Designing a nanobody against a Sel1 repeat protein, one substitution at a time

The target is a Sel1 repeat family protein from Streptomyces, and the sequence used may be just one domain of it. The binder is a nanobody, numbered here sequentially along its chain.

Target sequence: MSVPATPDAALWRLVRAAYDDGHPISMQDAARAAELGYVQGMVVYGIGLGNVGRDAEAEGWLRRSITHGDPMGSVALGTLYLDRGDLDEAERVIRPVAESGNAGAKEALAEIRQRRAARR

Starting nanobody: QVQLVESGGGLVQPGGSLRLSCAASGSITSYDLMGWYRQAPGEQRESVASMTSGGRTNYADSVKGRFTISRDNAKNTVALQMNSLKPEDTAVYYCHAERWDLGVNFVYWGQGTQVTVSS

Every structure and every outcome below is a model's view of the interface, computed and never measured at the bench.

1. The first step was F to N at position 106, in the CDR3 loop. F106 sat among the target's I25, M27, V44, I47 and G48, a mostly greasy patch. Binding to the target under this substitution was predicted to be severely impaired, and the starting design stayed on as the reference. The model could not settle on a placement for the variant, so there are no new contacts to read. The likely reason is that asparagine is smaller and polar, a poor replacement for an aromatic ring among hydrophobic neighbours.

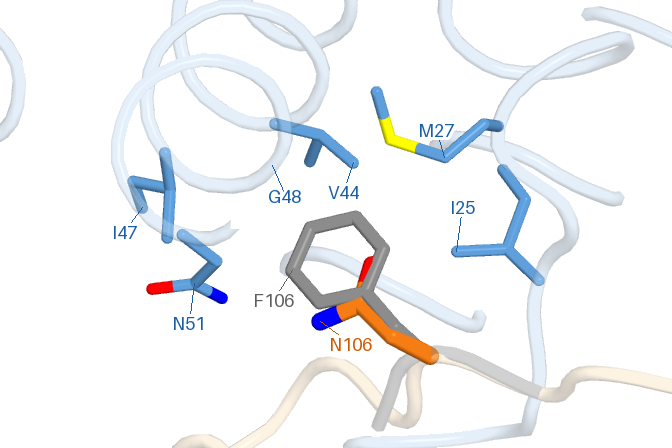
F to N at position 106, laid onto the earlier design's pose, with the old side chain in gray, the new one in orange and target residues I25, M27, V44, I47, G48 and N51 in blue. Each close-up shows one of several predicted models, with close polar atoms joined by dashes; a bond that most other predictions lack is treated as absent in the text.

2. Next came G to A at position 103, also in CDR3. G103 made only marginal contact with the target's A18 and G22. Checked in silico, the change looked like a binder downgrade, a clear one though not among the most drastic possible, and the reference was kept. A103 had the same marginal contacts as the glycine, so the contacts do not explain the loss.

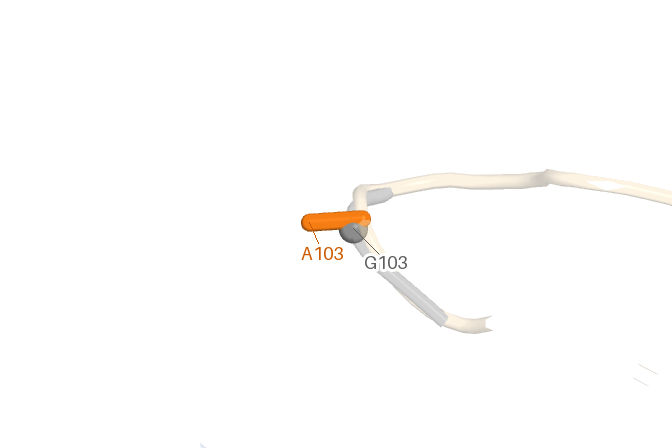
G to A at position 103, with no target residue close enough to be drawn.

3. This step paired V to K at position 104 with N to T at position 105. V104 rested against the target's V44, while N105 touched P24 and shared a backbone-to-backbone hydrogen bond with I25. What the double variant did to predicted binding, relative to the reference, was reduce it heavily, so neither substitution was carried forward. No reliable arrangement emerged. Placing lysine's positive charge beside a valine is a plausible problem, but the pair was tested together and the blame cannot be divided.

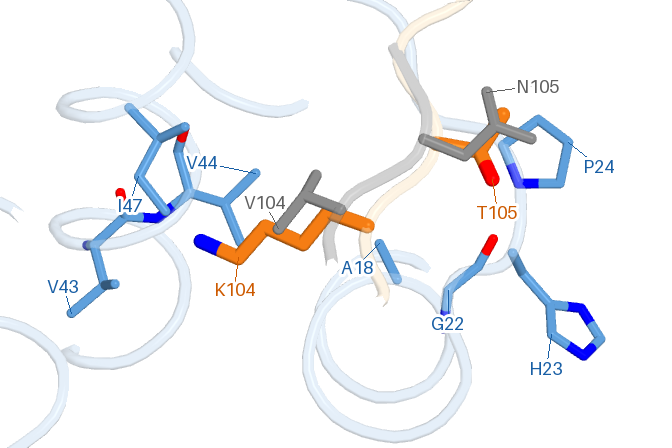
V to K at position 104 and N to T at position 105, laid onto the earlier design's pose, with target residues A18, G22, H23, P24, V43, V44 and I47.

4. Two CDR3 positions changed here: R to Q at 99 and Y to R at 108. R99 only grazed the target's N51, whereas Y108 lay against M27. Binding under this pair was predicted to be badly impaired, and the reference did not move. The model again gave no dependable placement. Swapping an aromatic residue for a charged one next to methionine may have hurt, though R99Q came along with it and cannot be cleared.

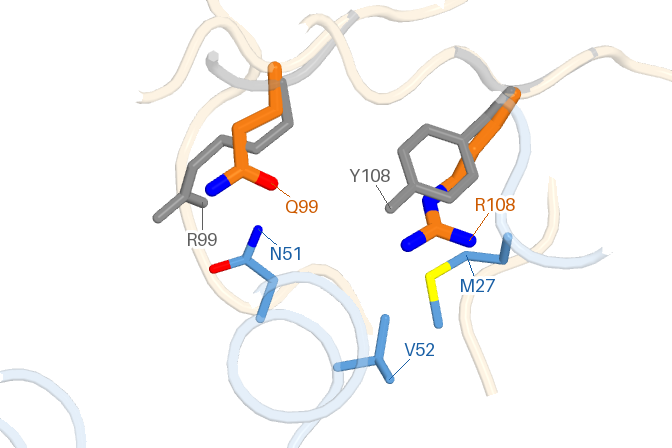
Y to R at position 108 and R to Q at position 99, laid onto the earlier design's pose, with target residues M27, N51 and V52.

5. Position 105 was then changed by itself, N to D. As before, N105 touched the target's P24 and paired backbone to backbone with I25. Checked in silico, this looked like a severe binder downgrade, and the asparagine stayed. No trustworthy contacts came out of the model. The two side chains are nearly the same size, so the negative charge brought in by aspartate is the likeliest culprit.

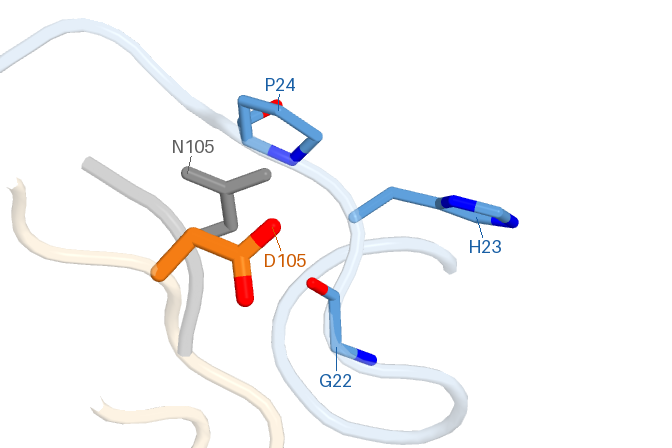
N to D at position 105, with target residues G22, H23 and P24.

6. Y to R at position 108 returned, this time with D to E at position 101. D101 lay against the target's I47 and N51, and Y108 against M27. What this pair did to predicted binding, relative to the reference, was cut it sharply, and both substitutions were dropped. The binder's placement was once more unresolved. Y108R was common to this step and step 4, which makes it a suspect, but neither test isolates it.

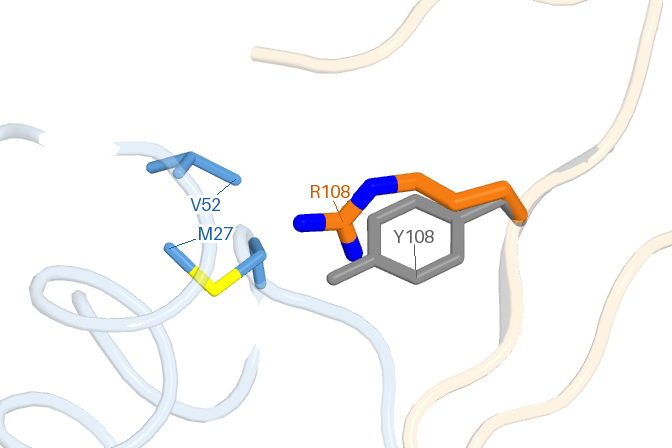
Y to R at position 108, laid onto the earlier design's pose, with target residues M27 and V52.

7. The next substitution was L to Y at position 102. L102 reached into a group of helix residues on the target: I47, M72 and A76. Binding with tyrosine there was predicted to be strongly impaired, so the leucine remained in the reference. The variant had no well-defined pose. Tyrosine is bulkier and carries a polar hydroxyl, and it probably does not fit a space that leucine fills.

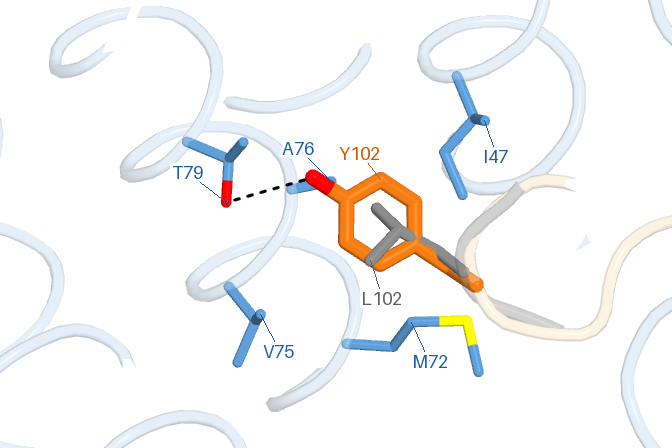
L to Y at position 102, with target residues I47, M72, V75, A76 and T79.

8. Attention moved to CDR1, with S to V at position 27. The S27 side chain formed a hydrogen bond to the backbone of the target's V52 and also rested against that residue. Checked in silico, the swap looked like a wash, and the reference kept its serine. V27 still touched V52 but lacked the hydrogen bond, which suggests that this bond adds little to the prediction, perhaps because valine's greasier surface makes up for it.

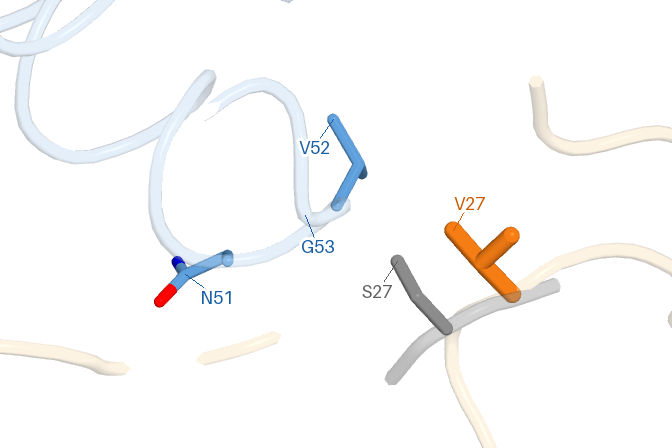
S to V at position 27, with target residues N51, V52 and G53.

9. This step joined I to T at position 28 in CDR1 with F to W at position 106 in CDR3. I28 touched the target's V52, and F106 held its place among I25, M27, V44, I47 and G48. What the double variant did to predicted binding was reduce it by a wide margin, and the reference stood. No credible pose was found. Tryptophan may be too large for the site that holds phenylalanine, but the loss of the greasy isoleucine could also have contributed.

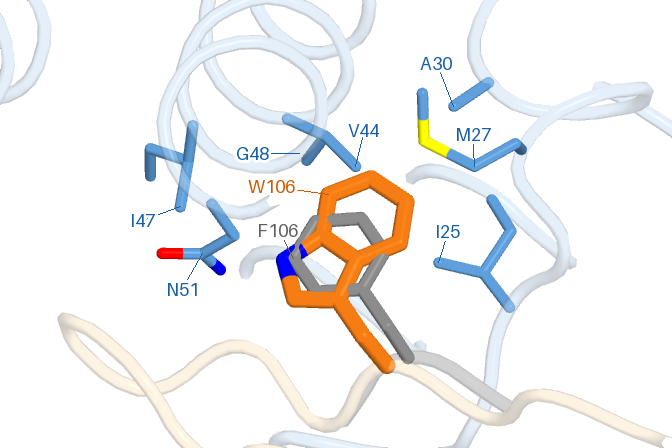
F to W at position 106, with target residues I25, M27, A30, V44, I47, G48 and N51.

10. Position 107 was changed from V to I. V107 touched the target's P24 and I25, and its backbone shared a hydrogen bond with that of I25. Binding under this substitution was predicted to be improved, and the variant became the new reference. I107 kept those contacts and the backbone pairing, and also touched S26. The larger hydrophobic side chain probably covers a little more of this loop.

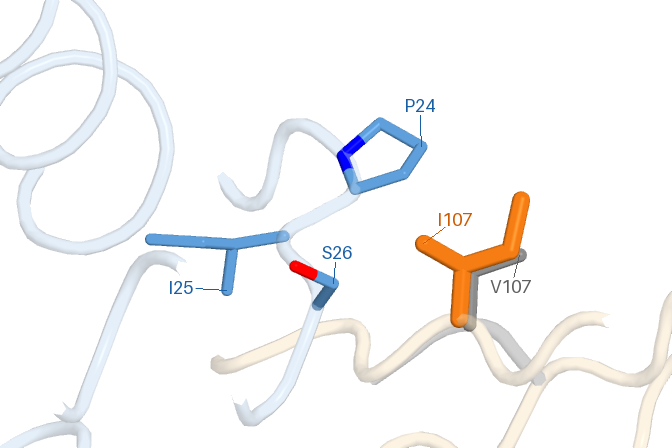
V to I at position 107, with target residues P24, I25 and S26.

11. Built on that new reference, this step combined S to Y at position 27 with N to F at position 105. S27 had its hydrogen bond to the V52 backbone, and N105 had its contact with P24 and its backbone pairing with I25. Checked in silico, the pair looked like a binder downgrade of the large kind, and it was set aside. The model offered no firm contacts. Both replacements are much bulkier, which may be the trouble, but the test does not say which one mattered.

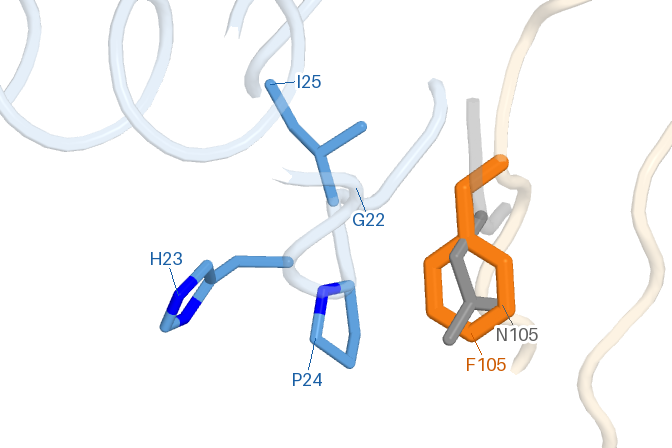
N to F at position 105, laid onto the earlier design's pose, with target residues G22, H23, P24 and I25.

12. Position 104 came up again, now V to I. V104 rested against the target's V44. What this variant did to predicted binding, relative to the reference, was improve it, and I104 was carried forward. The residue still touched V44, and the binder's unchanged W100 gained a contact with G22. A larger hydrophobic side chain seems to suit this spot.

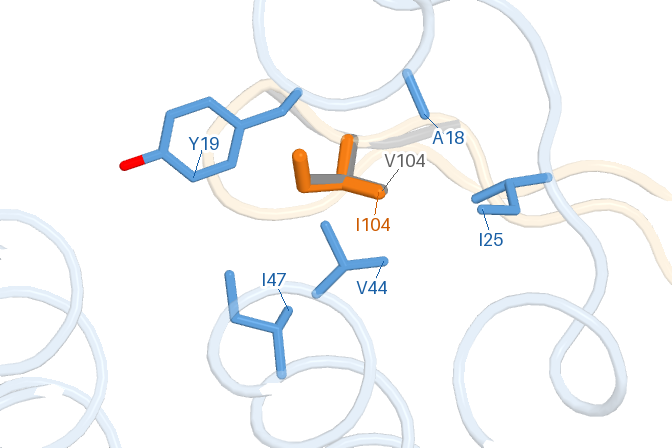
V to I at position 104, with target residues A18, Y19, I25, V44 and I47.

13. Two neighbouring parts of CDR3 changed together: R to H at position 99 and D to S at position 101. R99 had no steady contact with the target, while D101 touched I47 and N51 and hydrogen-bonded to N51. Binding under the pair was predicted to be improved, and both substitutions entered the reference. H99 now lay against N51, and S101 kept the hydrogen bond to N51 without the wider contact. The new histidine contact may have more than offset what was lost at 101, although the two effects were never separated.

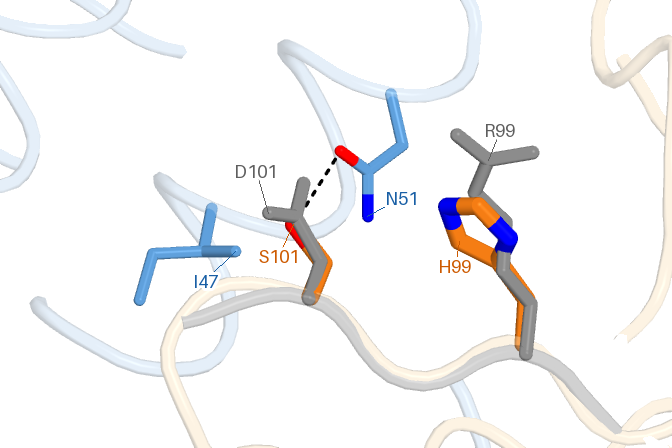
D to S at position 101 and R to H at position 99, with target residues I47 and N51.

14. L to T at position 102 followed. In the current reference L102 touched the target's I47, M72, A76 and T79. Checked in silico, threonine looked like a plain binder downgrade, and the leucine was retained. T102 touched only I47. It is smaller and more polar than leucine, and probably leaves much of that hydrophobic surface uncovered.

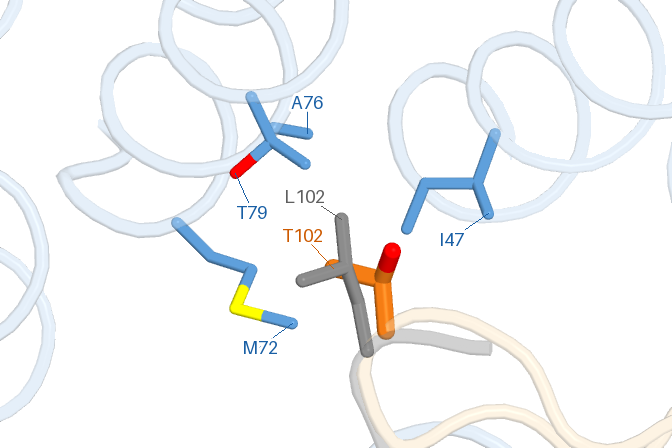
L to T at position 102, with target residues I47, M72, A76 and T79.

15. This step put I back to V at position 104 and changed F to N at position 106. I104 rested against V44, and F106 touched M27, V44, I47 and G48. What the double variant did to predicted binding was reduce it drastically, so the reference was unchanged. No stable pose appeared. F106N had already failed by itself in step 1, and valine had served at 104 in earlier references, so the loss of the aromatic ring is the likelier cause.

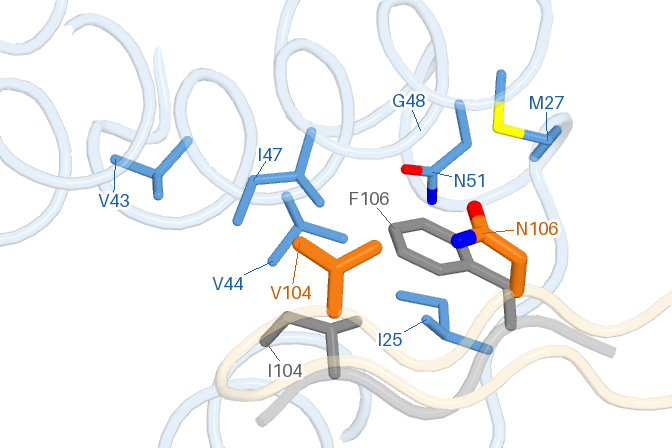
F to N at position 106 and I to V at position 104, laid onto the earlier design's pose, with target residues I25, M27, V43, V44, I47, G48 and N51.

16. The last step was S to K at position 27. S27 still had its side-chain hydrogen bond to the V52 backbone and its contact with V52. Binding to the target was predicted to be preserved, with no gain to justify a change, and the reference kept its serine. K27 touched V52 and G53 but lost the hydrogen bond. The longer side chain's added contact may have balanced that loss.

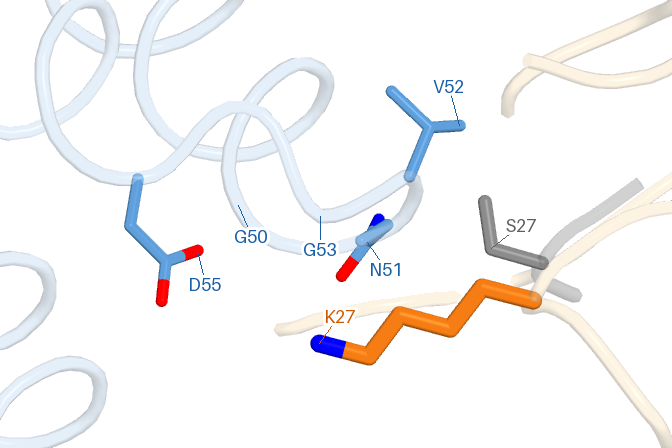
S to K at position 27, with target residues G50, N51, V52, G53 and D55.

The best design overall was the one reached in step 13, carrying V107I, V104I, R99H and D101S. It was predicted to be far better than the starting nanobody.

Final nanobody: QVQLVESGGGLVQPGGSLRLSCAASGSITSYDLMGWYRQAPGEQRESVASMTSGGRTNYADSVKGRFTISRDNAKNTVALQMNSLKPEDTAVYYCHAEHWSLGINFIYWGQGTQVTVSS

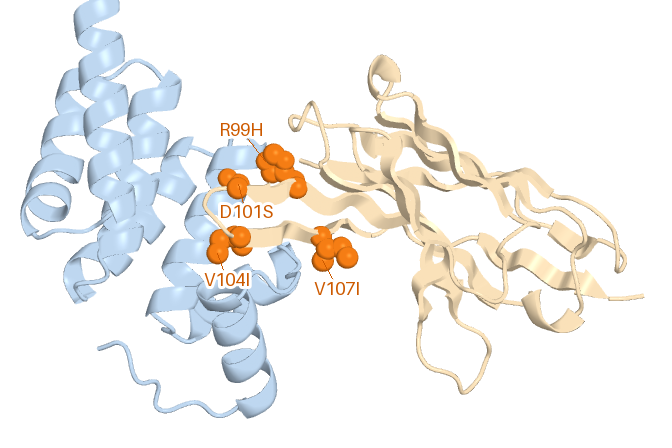
The whole final complex, with the target in pale blue, the binder in pale orange and the side chains that differ from the start as orange spheres.

What does this target want from a binder? The predictions favor a CDR3 that presents greasy side chains of the right size. At 106, phenylalanine among M27, V44, I47 and G48 is the one to keep: asparagine failed alone, and tryptophan failed in company with another change. At 102, leucine suits the surface formed by I47, M72, A76 and T79, where tyrosine and threonine both lost ground. Isoleucine is favored over valine at 104, against V44, and at 107, against P24 and I25.

Other positions call for more restraint. Asparagine is favored at 105, where a negative charge alone was predicted to be very costly; threonine and phenylalanine also failed there, but only alongside other changes. Glycine is favored at 103, for reasons the contacts do not show. Histidine at 99 with serine at 101 is favored as a pair facing N51. Tyrosine at 108, against M27, seems worth keeping, since arginine appeared in two failed pairs, though it was never tested alone. Position 27 looks tolerant, accepting valine or lysine without predicted gain or loss. Above all, the predictions advise against putting polar or charged side chains where the target offers hydrophobic surface.